# Fitting a minibinder to an archaeal dephospho-CoA kinase

A leucine projects from a helix of the target, an archaeal GTP-dependent dephospho-CoA kinase, and several side chains of a 63-residue helical minibinder gather around it.

Target sequence: MHVLPDKLRDLLKTPVGTLVDEKGLIKILRNKKKIISIGDQVTYTILKNEIEPSFCVVDFKTKRGACPKEIVDVLKSFGKKSVVVENPAGTLSDDLFNTIKLAVDSLDVGSLRIEVVGEEDLASLPAIFFAPPDATIIYGLPNKGVLVVKPTKDMKEKVKEVLDEM

Starting binder: QSLLRYSSEYIEKSLPLSREDGAKIAEIIIDLKGKLYEMGVPPKKAREISFEAWLELVKEIQQ

Predicted starting complex, target first:
């Protein structure tokens, strides 16, 4: 039994933010300027509602495999800049971790699409840890909705404990 | 090995640091990563480039 998998599982399962549906998400984001979106579906949803993230992290996958063409087309339409980063399943690679830090360091430039070859679900950890206090991080929970996360000092401390153990 | 050490410590040690300098460095590295992919470098091979190597490339560009 790995302590890291249990701790990470607990962090990802507990309500670390506000769980909302699409209507609630759009209402919350209407007055937000620094949005970080992690996941294909949530990013598709905000783009279809004319809300752009500063950067997104996507992997072009669903639980059944390939992402629908409409979602891919909308996601690829976003981003004056894009990068492609490999992140093997169940990992948080140095390249993905550092790419997210770079994206946060240049957050005001905006319009960046980070494409992940592999799995992107651990990208929320560096996103929350590095984000400025006025940023909003969003990611989807399948069949439950969208988590809206404020990168508070308390949340960053919890994420730091997970990152330090990885 | 700490992931935090690679991203923060190398920037602080290698280049003069301000928030504007950090943002400029980040933008340059993002542009370079995008260009490598456009040139056909596979992401698996691009992942082998260390963060320190990216910072060294920035130093060469700024000369």
């Amino acid at each position: 039994m790995h302590v890291l998998p249990d701790k990470l599982r607990d962090l990802l399962k507990t309500p670390v933010g506000t769980l909302v549906d699409e209507k609630g998400l759009i209402k919350i984001l209407r007055n937000k300027k620094k949005i970080i979106s992690i996941g294909d579906q949530v990013t598709y949803t905000i783009l279809k509602n004319e809300i752009e993230p500063s950067f997104c992290v996507v992997d072009f996958k669903t639980k059944r495999g390939a992402c629908p063409k409409e979602i891919v087309d909308v996601l690829k339409s976003f981003g004056k800049k894009s990068v492609v980063v490999e992140n093997p399943a169940g990992t948080l690679s140095d390249d993905l971790f550092n790419t997210i830090k770079l994206a946060v360091d240049s957050l005001d430039v905006g319009s960046l699409r980070i494409e992940v070859v592999g799995e992107e679900d651990l990208a929320s950890l560096p996103a929350i840890f590095f984000a400025p206090p006025d940023a909003t991080i969003i990611y989807g929970l399948p069949n439950k909705g969208v988590l809206v996360v404020k990168p508070t000092k308390d949340m960053k401390e919890k994420v730091k404990e997970v990152l330090d153990e990885m | 090995q700490s992931l935090l050490r690679y991203s923060s410590e190398y920037i602080e040690k290698s280049l003069p640091l301000s928030r504007e300098d950090g943002a400029k460095i980040a933008e340059i590295i993002i542009d370079l990563k995008g260009k490598l992919y456009e040139m056909g470098v596979p992401p698996k091979k691009a992942r082998e480039i260390s963060f320190e190597a990216w910072l060294e490339l920035v130093k060469e560009i700024q000369q």

That leucine is the target's Leu102, met by the binder's Ala26, Ile29, Ile30 and Phe51. Nearby, the binder also lies against a target strand running from Lys81 to Glu86. Every structure and outcome here comes from computer prediction, and none has been measured in the laboratory.

All replacements are in the binder. Each variant is built from, and compared with, the parent sequence, meaning the best design up to that point.

## 1. Ile30Arg and Lys33Leu

This pair is expected to reduce affinity sharply. In helix 3 of the parent sequence, Ile30 rests against the target's Leu102 and Leu112, while Lys33 lies along Val83 and Thr99 and forms a salt bridge with Asp95. The variant cannot be placed reliably on the target. Putting a charge among leucines and removing the partner of an aspartate could each be responsible.

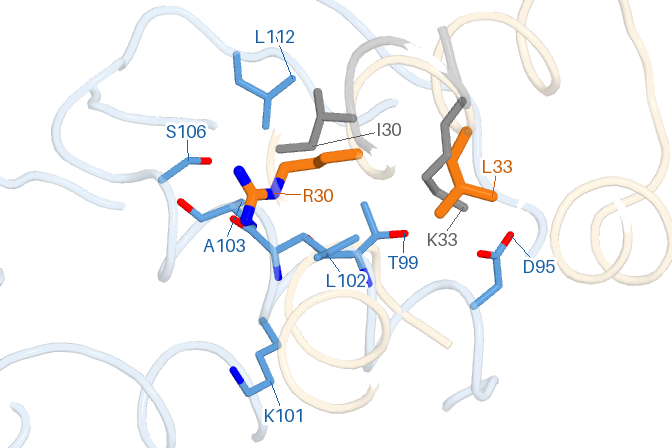
Ile30Arg and Lys33Leu, laid onto the earlier pose near the target's Asp95, Leu102 and Leu112, with old side chains gray, new ones orange and target residues blue. Here and below, any dashes link polar atoms that lie close in one sampled model; the text counts only contacts that most of the models share.

## 2. Ser7Phe and Arg47Gln

Together these replacements are predicted to destabilize the complex. Ser7, in a binder loop, only grazes the target, whereas Phe7 settles against its Phe97, Phe129 and Phe130. In helix 4, however, Gln47 keeps arginine's contact with the target's Asp95 but loses Pro88 and the salt bridge to Glu86. The binder's Phe51 also leaves Asn98 and Leu102. These losses may outweigh the new aromatic contacts.

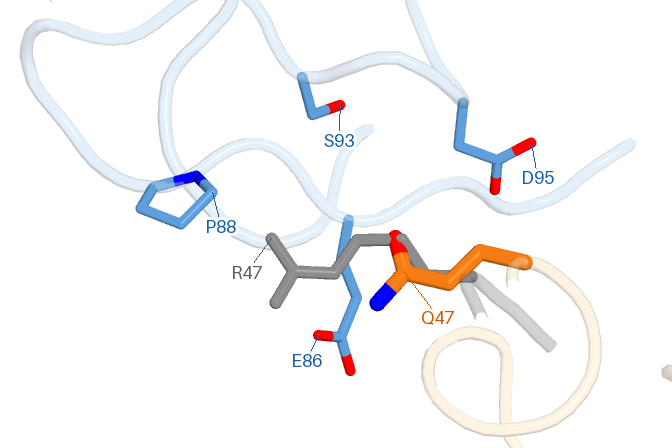
Arg47Gln beside the target's Glu86, Pro88 and Asp95.

## 3. Lys33Met and Tyr37Trp

Affinity is expected to fall with this combination. No dependable binding arrangement emerges, so only the old contacts offer clues. Methionine resembles the hydrocarbon stem of Lys33 but cannot pair with the target's Asp95, and tryptophan brings a larger ring to where Tyr37 meets the target's Val84. Either could be the cause.

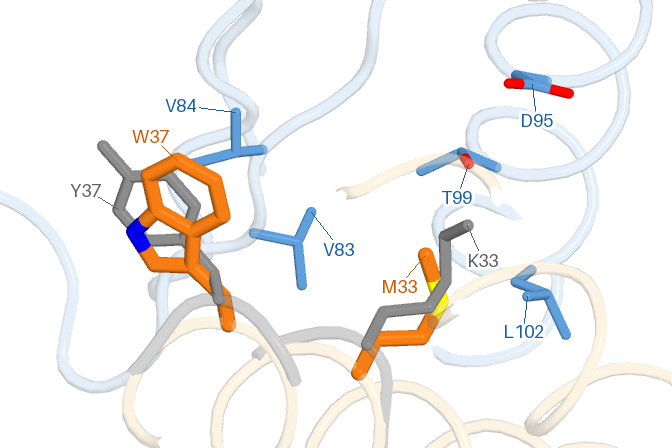
Lys33Met and Tyr37Trp near the target's Val83, Val84 and Asp95.

## 4. Gly22Arg and Ala46Gln

These replacements are predicted to stabilize the complex, and both enter the parent sequence. Gly22, in helix 3, hardly reaches the target's Asp105. Arg22 lies against it and forms a salt bridge, despite the positive charge of the target's Lys101 nearby. Gln46, in helix 4, makes no lasting contact, where alanine just brushed Asp95.

Elsewhere, the binder's Tyr6 and Tyr10 gain contacts with Leu92 and Lys101 respectively, and its Ser8 hydrogen-bonds to Asn98. Arg22 offers the more visible explanation, but the two replacements are not tested apart.

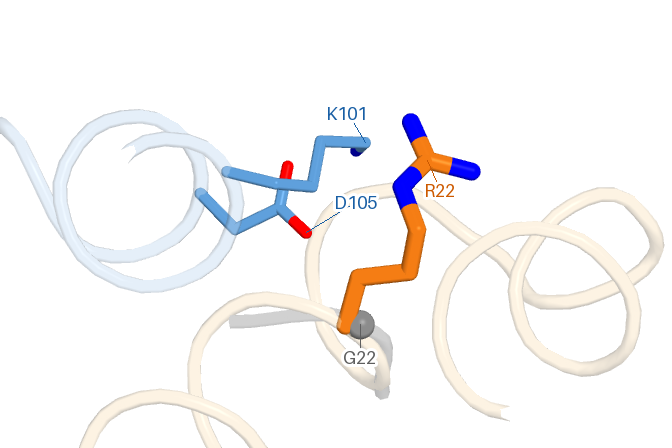
Gly22Arg with the target's Lys101 and Asp105.

## 5. Arg22His and Ile30Val

A large loss of affinity is predicted, and the variant finds no reliable position on the target. Histidine is shorter than arginine and mostly uncharged, making it a poor substitute opposite the target's Asp105. Valine offers one carbon less than isoleucine to the target's Leu102 and Leu112. How the cost divides between them is unknown.

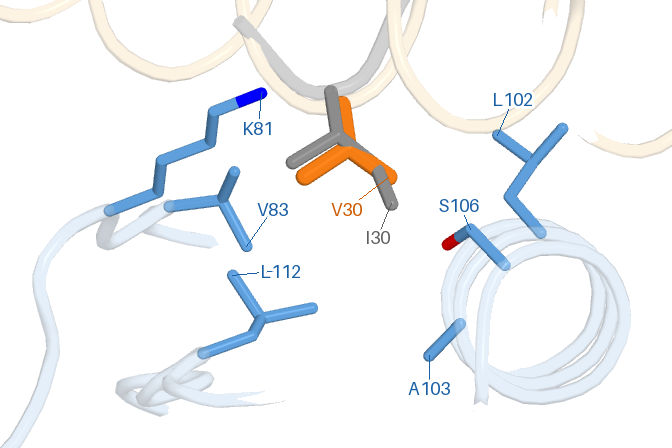
Ile30Val near the target's Val83, Leu102 and Leu112.

## 6. Ala26Leu and Pro43Ala

This variant is expected to reduce affinity. In helix 3, Ala26 sits against the target's Leu102 and Asp105, while Leu26 touches Leu102 and Ala103. In helix 4, Ala43 keeps proline's contacts with the target's Val84, Val85 and Glu86. The binder as a whole moves, and its Tyr6 loses Leu92 and Phe97. The bulkier residue at position 26 may be forcing this movement, though the pair leaves that uncertain.

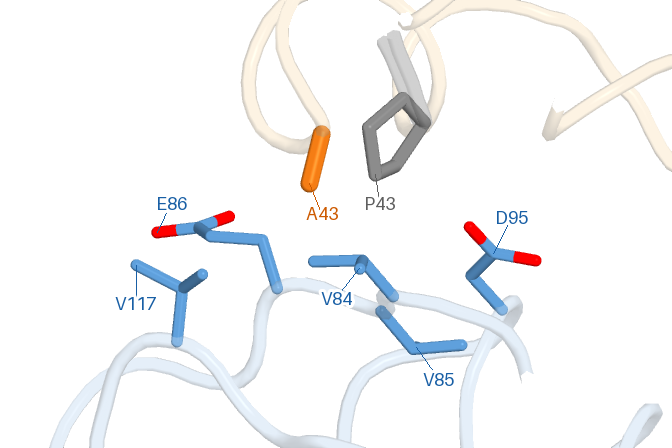
Pro43Ala against the target's Val84, Val85 and Glu86.

## 7. Tyr10Gln

On its own, Tyr10Gln is predicted to destabilize the complex. Tyr10, in helix 2, lies against the target's Lys101 and Leu102 and hydrogen-bonds to Asp105. Glutamine maintains none of these contacts. The binder also changes position, with its Leu3 leaving Phe129 and its Tyr6 leaving Leu92 and Phe97. A flexible polar side chain seems unable to replace the ring's nonpolar surface.

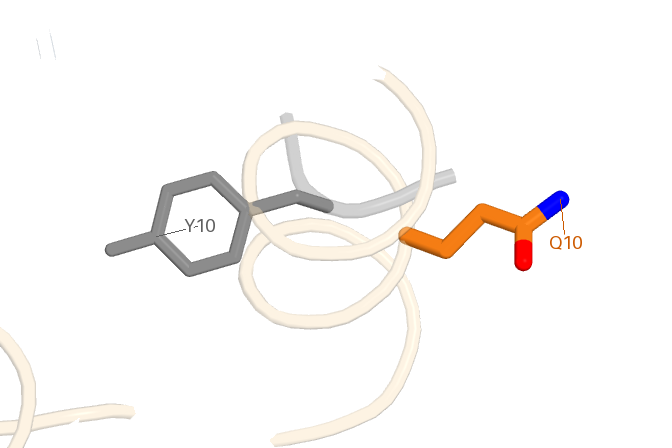
Tyr10Gln, with the old binder laid onto the new pose and no target residue near enough to draw.

## 8. Tyr10Phe

Removing just the hydroxyl is expected to enhance affinity, and Phe10 joins the parent sequence. The ring stays against the target's Leu102 but gives up Lys101 and the hydrogen bond to Asp105, while the binder's Arg5 gains a contact with Asp164. Taken with the glutamine variant, this suggests that nonpolar bulk is what matters here. The hydrogen bond may not have repaid the cost of stripping water from the hydroxyl.

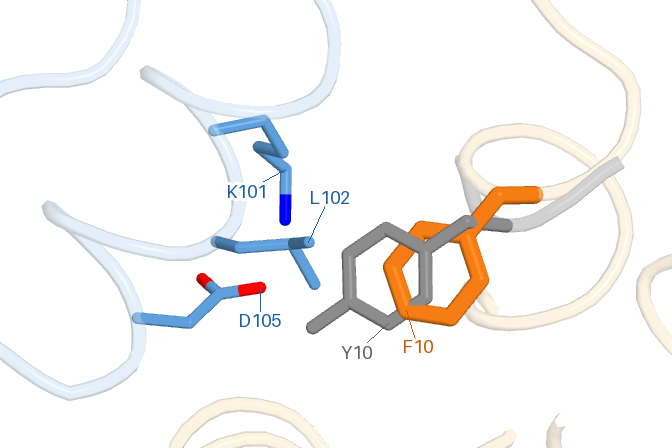
Tyr10Phe beside the target's Lys101, Leu102 and Asp105.

## 9. Pro43Leu and Trp54Phe

The prediction is a more stable complex, so both helix 4 replacements are carried forward. Leu43 touches the target's Val84 and Glu86, as proline did, but no longer Val85. Neither residue at position 54 holds a contact with the target. Farther away, the binder's Ser7 gains Phe97, while its Arg5 and Ser8 lose their links to Asp164 and Asn98. The contacts do not clearly explain the gain or assign it to either replacement.

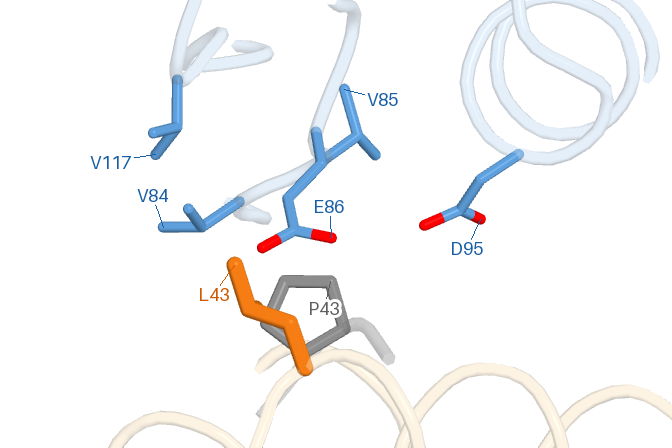
Pro43Leu alongside the target's Val84, Val85 and Glu86.

## 10. Tyr37His

Predicted affinity is essentially unchanged, and the parent sequence stays. Histidine meets the target's Val84 just as tyrosine does, although the binder's distant Ser7 slips from Phe97. A smaller ring appears sufficient at this point on the strand.

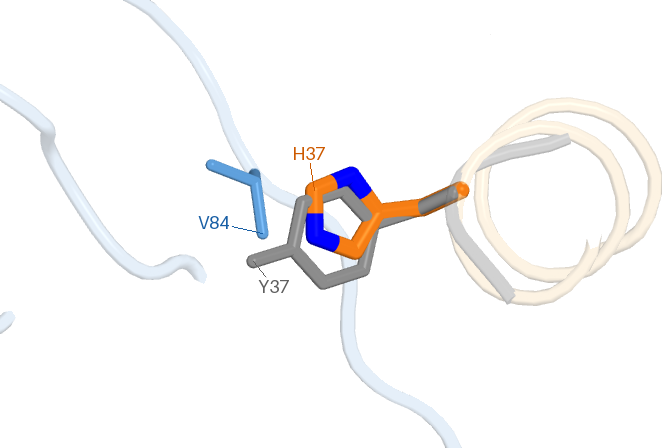
Tyr37His next to the target's Val84.

## 11. Ala23Lys and Lys33Arg

These helix 3 replacements leave the predicted stability about where it was, and neither is kept. Ala23 only skims the target's Asp105 and Ser106, whereas Lys23 forms a salt bridge with Asp108. Arg33 preserves the Val83 contact and the Asp95 salt bridge, adding a hydrogen bond to the backbone of Val84. Meanwhile the binder's Glu27 loses its salt bridge with Lys81, so gains and losses may cancel.

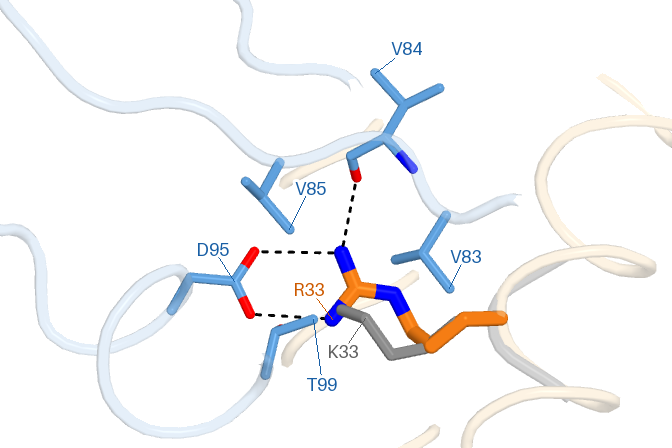
Lys33Arg among the target's Val83, Val84 and Asp95.

## 12. Arg22Tyr

Tyrosine here is expected to reduce affinity. It still touches the target's Asp105 but cannot form arginine's salt bridge. The binder's Phe10 also loses Asn98 and Leu102, and its Ser7 loses Phe97, although Phe54 now reaches Leu102. The cost may come from the missing charge, from a rigid ring disturbing neighbouring contacts, or from both.

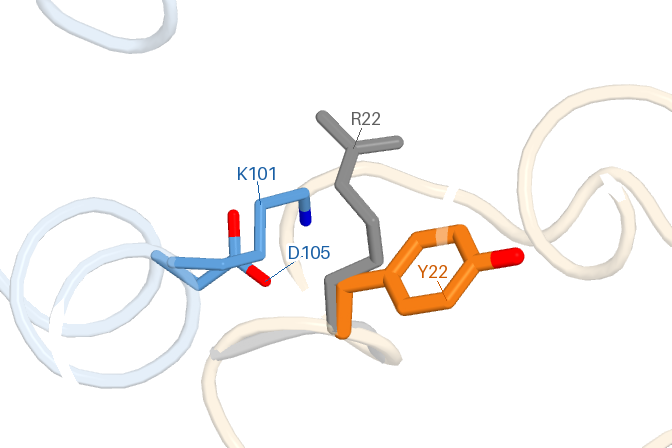
Arg22Tyr facing the target's Lys101 and Asp105.

## 13. Tyr6Arg and Ala23Lys

No appreciable change in affinity is predicted, and the pair is set aside. In helix 1, Tyr6 rests against the target's Phe97 and Met166, whereas Arg6 forms a salt bridge with Asp94. The binder's Leu4 gains contacts with Phe97 and Phe129, perhaps compensating for the ring. Lys23 only brushes Asp108 and its neighbours this time, and the salt bridge between the binder's Glu27 and Lys81 is again lost.

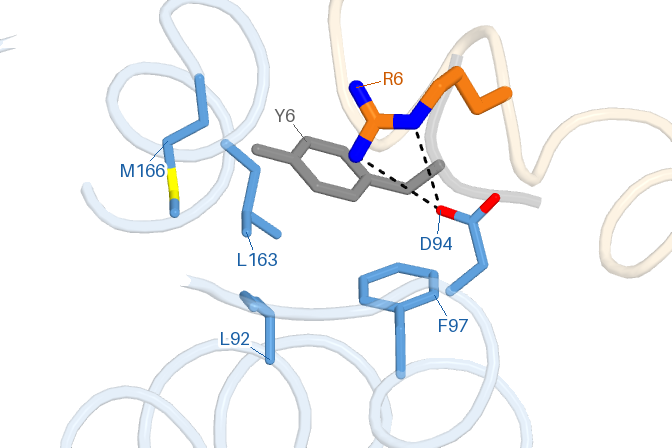
Tyr6Arg near the target's Asp94, Phe97 and Met166.

## 14. Ser2Thr and Phe10Ile

The complex is predicted to be about as stable as before, so the parent sequence is retained. In helix 1, Thr2 loses serine's hydrogen bond to the backbone of the target's Asp164. Ile10 keeps phenylalanine's contact with the target's Asn98 but not with Leu102. Position 10 thus seems to accept a nonaromatic hydrophobic residue, at least in this pairing.

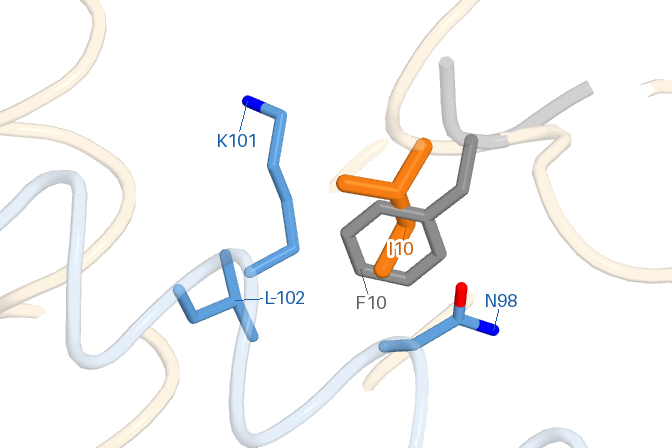
Phe10Ile by the target's Asn98, Lys101 and Leu102.

## 15. Ser14Asp

This single replacement is predicted to destabilize the complex severely. Ser14, in helix 2, lightly touches the target's Lys101, but aspartate forms no lasting contact with that lysine or any other target residue. The binder settles differently, with its Phe10 leaving Asn98 and Leu102 and its Ser7 leaving Phe97, though its Arg5 pairs with Asp94. An unpaired charge may be hard to accommodate here, or aspartate may disturb the helix.

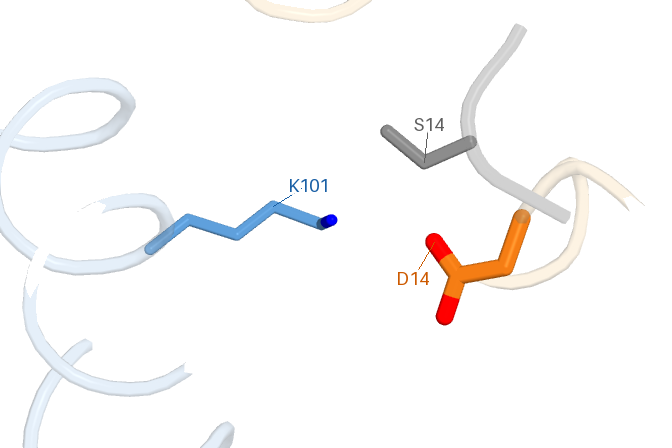
Ser14Asp near the target's Lys101.

## 16. Arg19Ile

Affinity is expected to stay much the same, and Arg19 remains. This helix 3 arginine forms a salt bridge with the target's Asp108 but also lies near its positively charged Lys34. Isoleucine makes no persistent contact, so attraction and repulsion may disappear together. The salt bridge from the binder's Arg22 to Asp105 is lost too, suggesting that this bridge alone does not explain the preference for arginine at position 22.

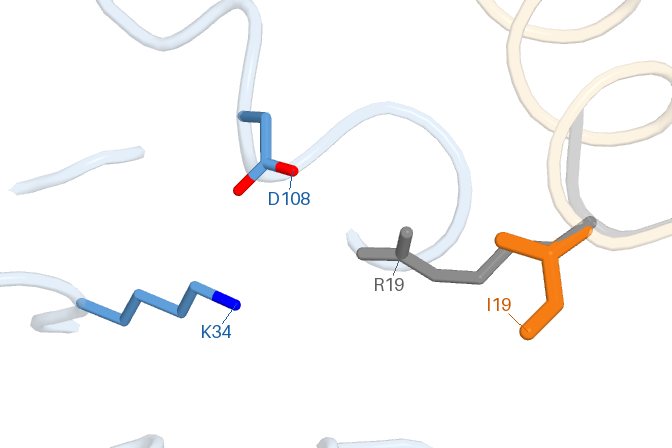
Arg19Ile with the target's Lys34 and Asp108.

## 17. Ala26Tyr

A steep drop in affinity is expected. Tyrosine exchanges alanine's contact with the target's Asp105 for Ala103, Ser106 and Leu112, while still touching Leu102. However, the binder's Ile30 is displaced from Leu102 toward Val83, and its Asp31 no longer lies against Lys81. Consistent with the leucine variant, a large residue here seems to crowd helix 3 out of its close fit.

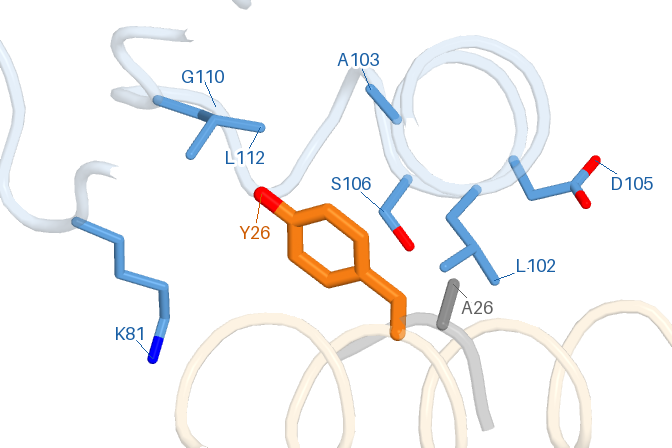
Ala26Tyr among the target's Leu102, Ala103, Ser106 and Leu112.

## 18. Leu43Met

Methionine has little effect on predicted stability and is not adopted. It keeps leucine's contacts with the target's Val84 and Glu86 and adds Val85, while the binder's Ser7 loses Phe97. Either nonpolar side chain appears to suit this stretch of strand.

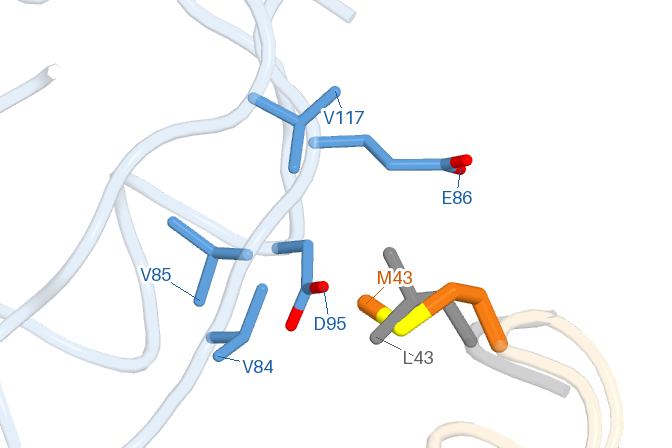
Leu43Met beside the target's Val84, Val85 and Glu86.

## The resulting design

The best design carries Tyr10Phe, Gly22Arg, Pro43Leu, Ala46Gln and Trp54Phe. It has a confidently modelled interface and is expected to enhance affinity greatly over the starting binder.

Final binder: QSLLRYSSEFIEKSLPLSREDRAKIAEIIIDLKGKLYEMGVPLKKQREISFEAFLELVKEIQQ

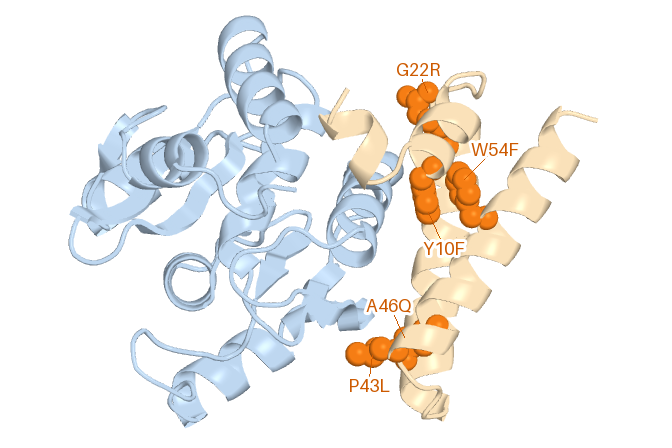
The whole final complex, with the target pale blue, the binder pale orange and side chains that differ from the start as orange spheres.

## What this target wants from a binder

The predictions favor a close, nonpolar fit around the target's Leu102. The binder supplies this with a small Ala26, with Ile29 and Ile30, and with a hydrophobic residue at position 10, where phenylalanine outperforms tyrosine. Its Leu3, Tyr6 and Ile11 cover the target's aromatic patch of Phe97, Phe129 and Phe130, though Tyr6 appears replaceable. Along the target's strand, tyrosine or histidine serves at position 37, and leucine or methionine at 43.

Around these contacts, the favored design places positive charges opposite the target's acidic residues: Arg22 at Asp105, Lys33 (or arginine) at Asp95, and Arg47 at Glu86. The binder's Glu27 and Asp31 face the target's Lys81. Extra salt bridges to Asp108 bring no clear predicted benefit.

The predictions most clearly argue against bulk at position 26, aspartate at 14, glutamine at 10 and tyrosine at 22. They also discourage replacing Ile30 or removing the charge at 33 or 47, although that evidence comes only from paired replacements.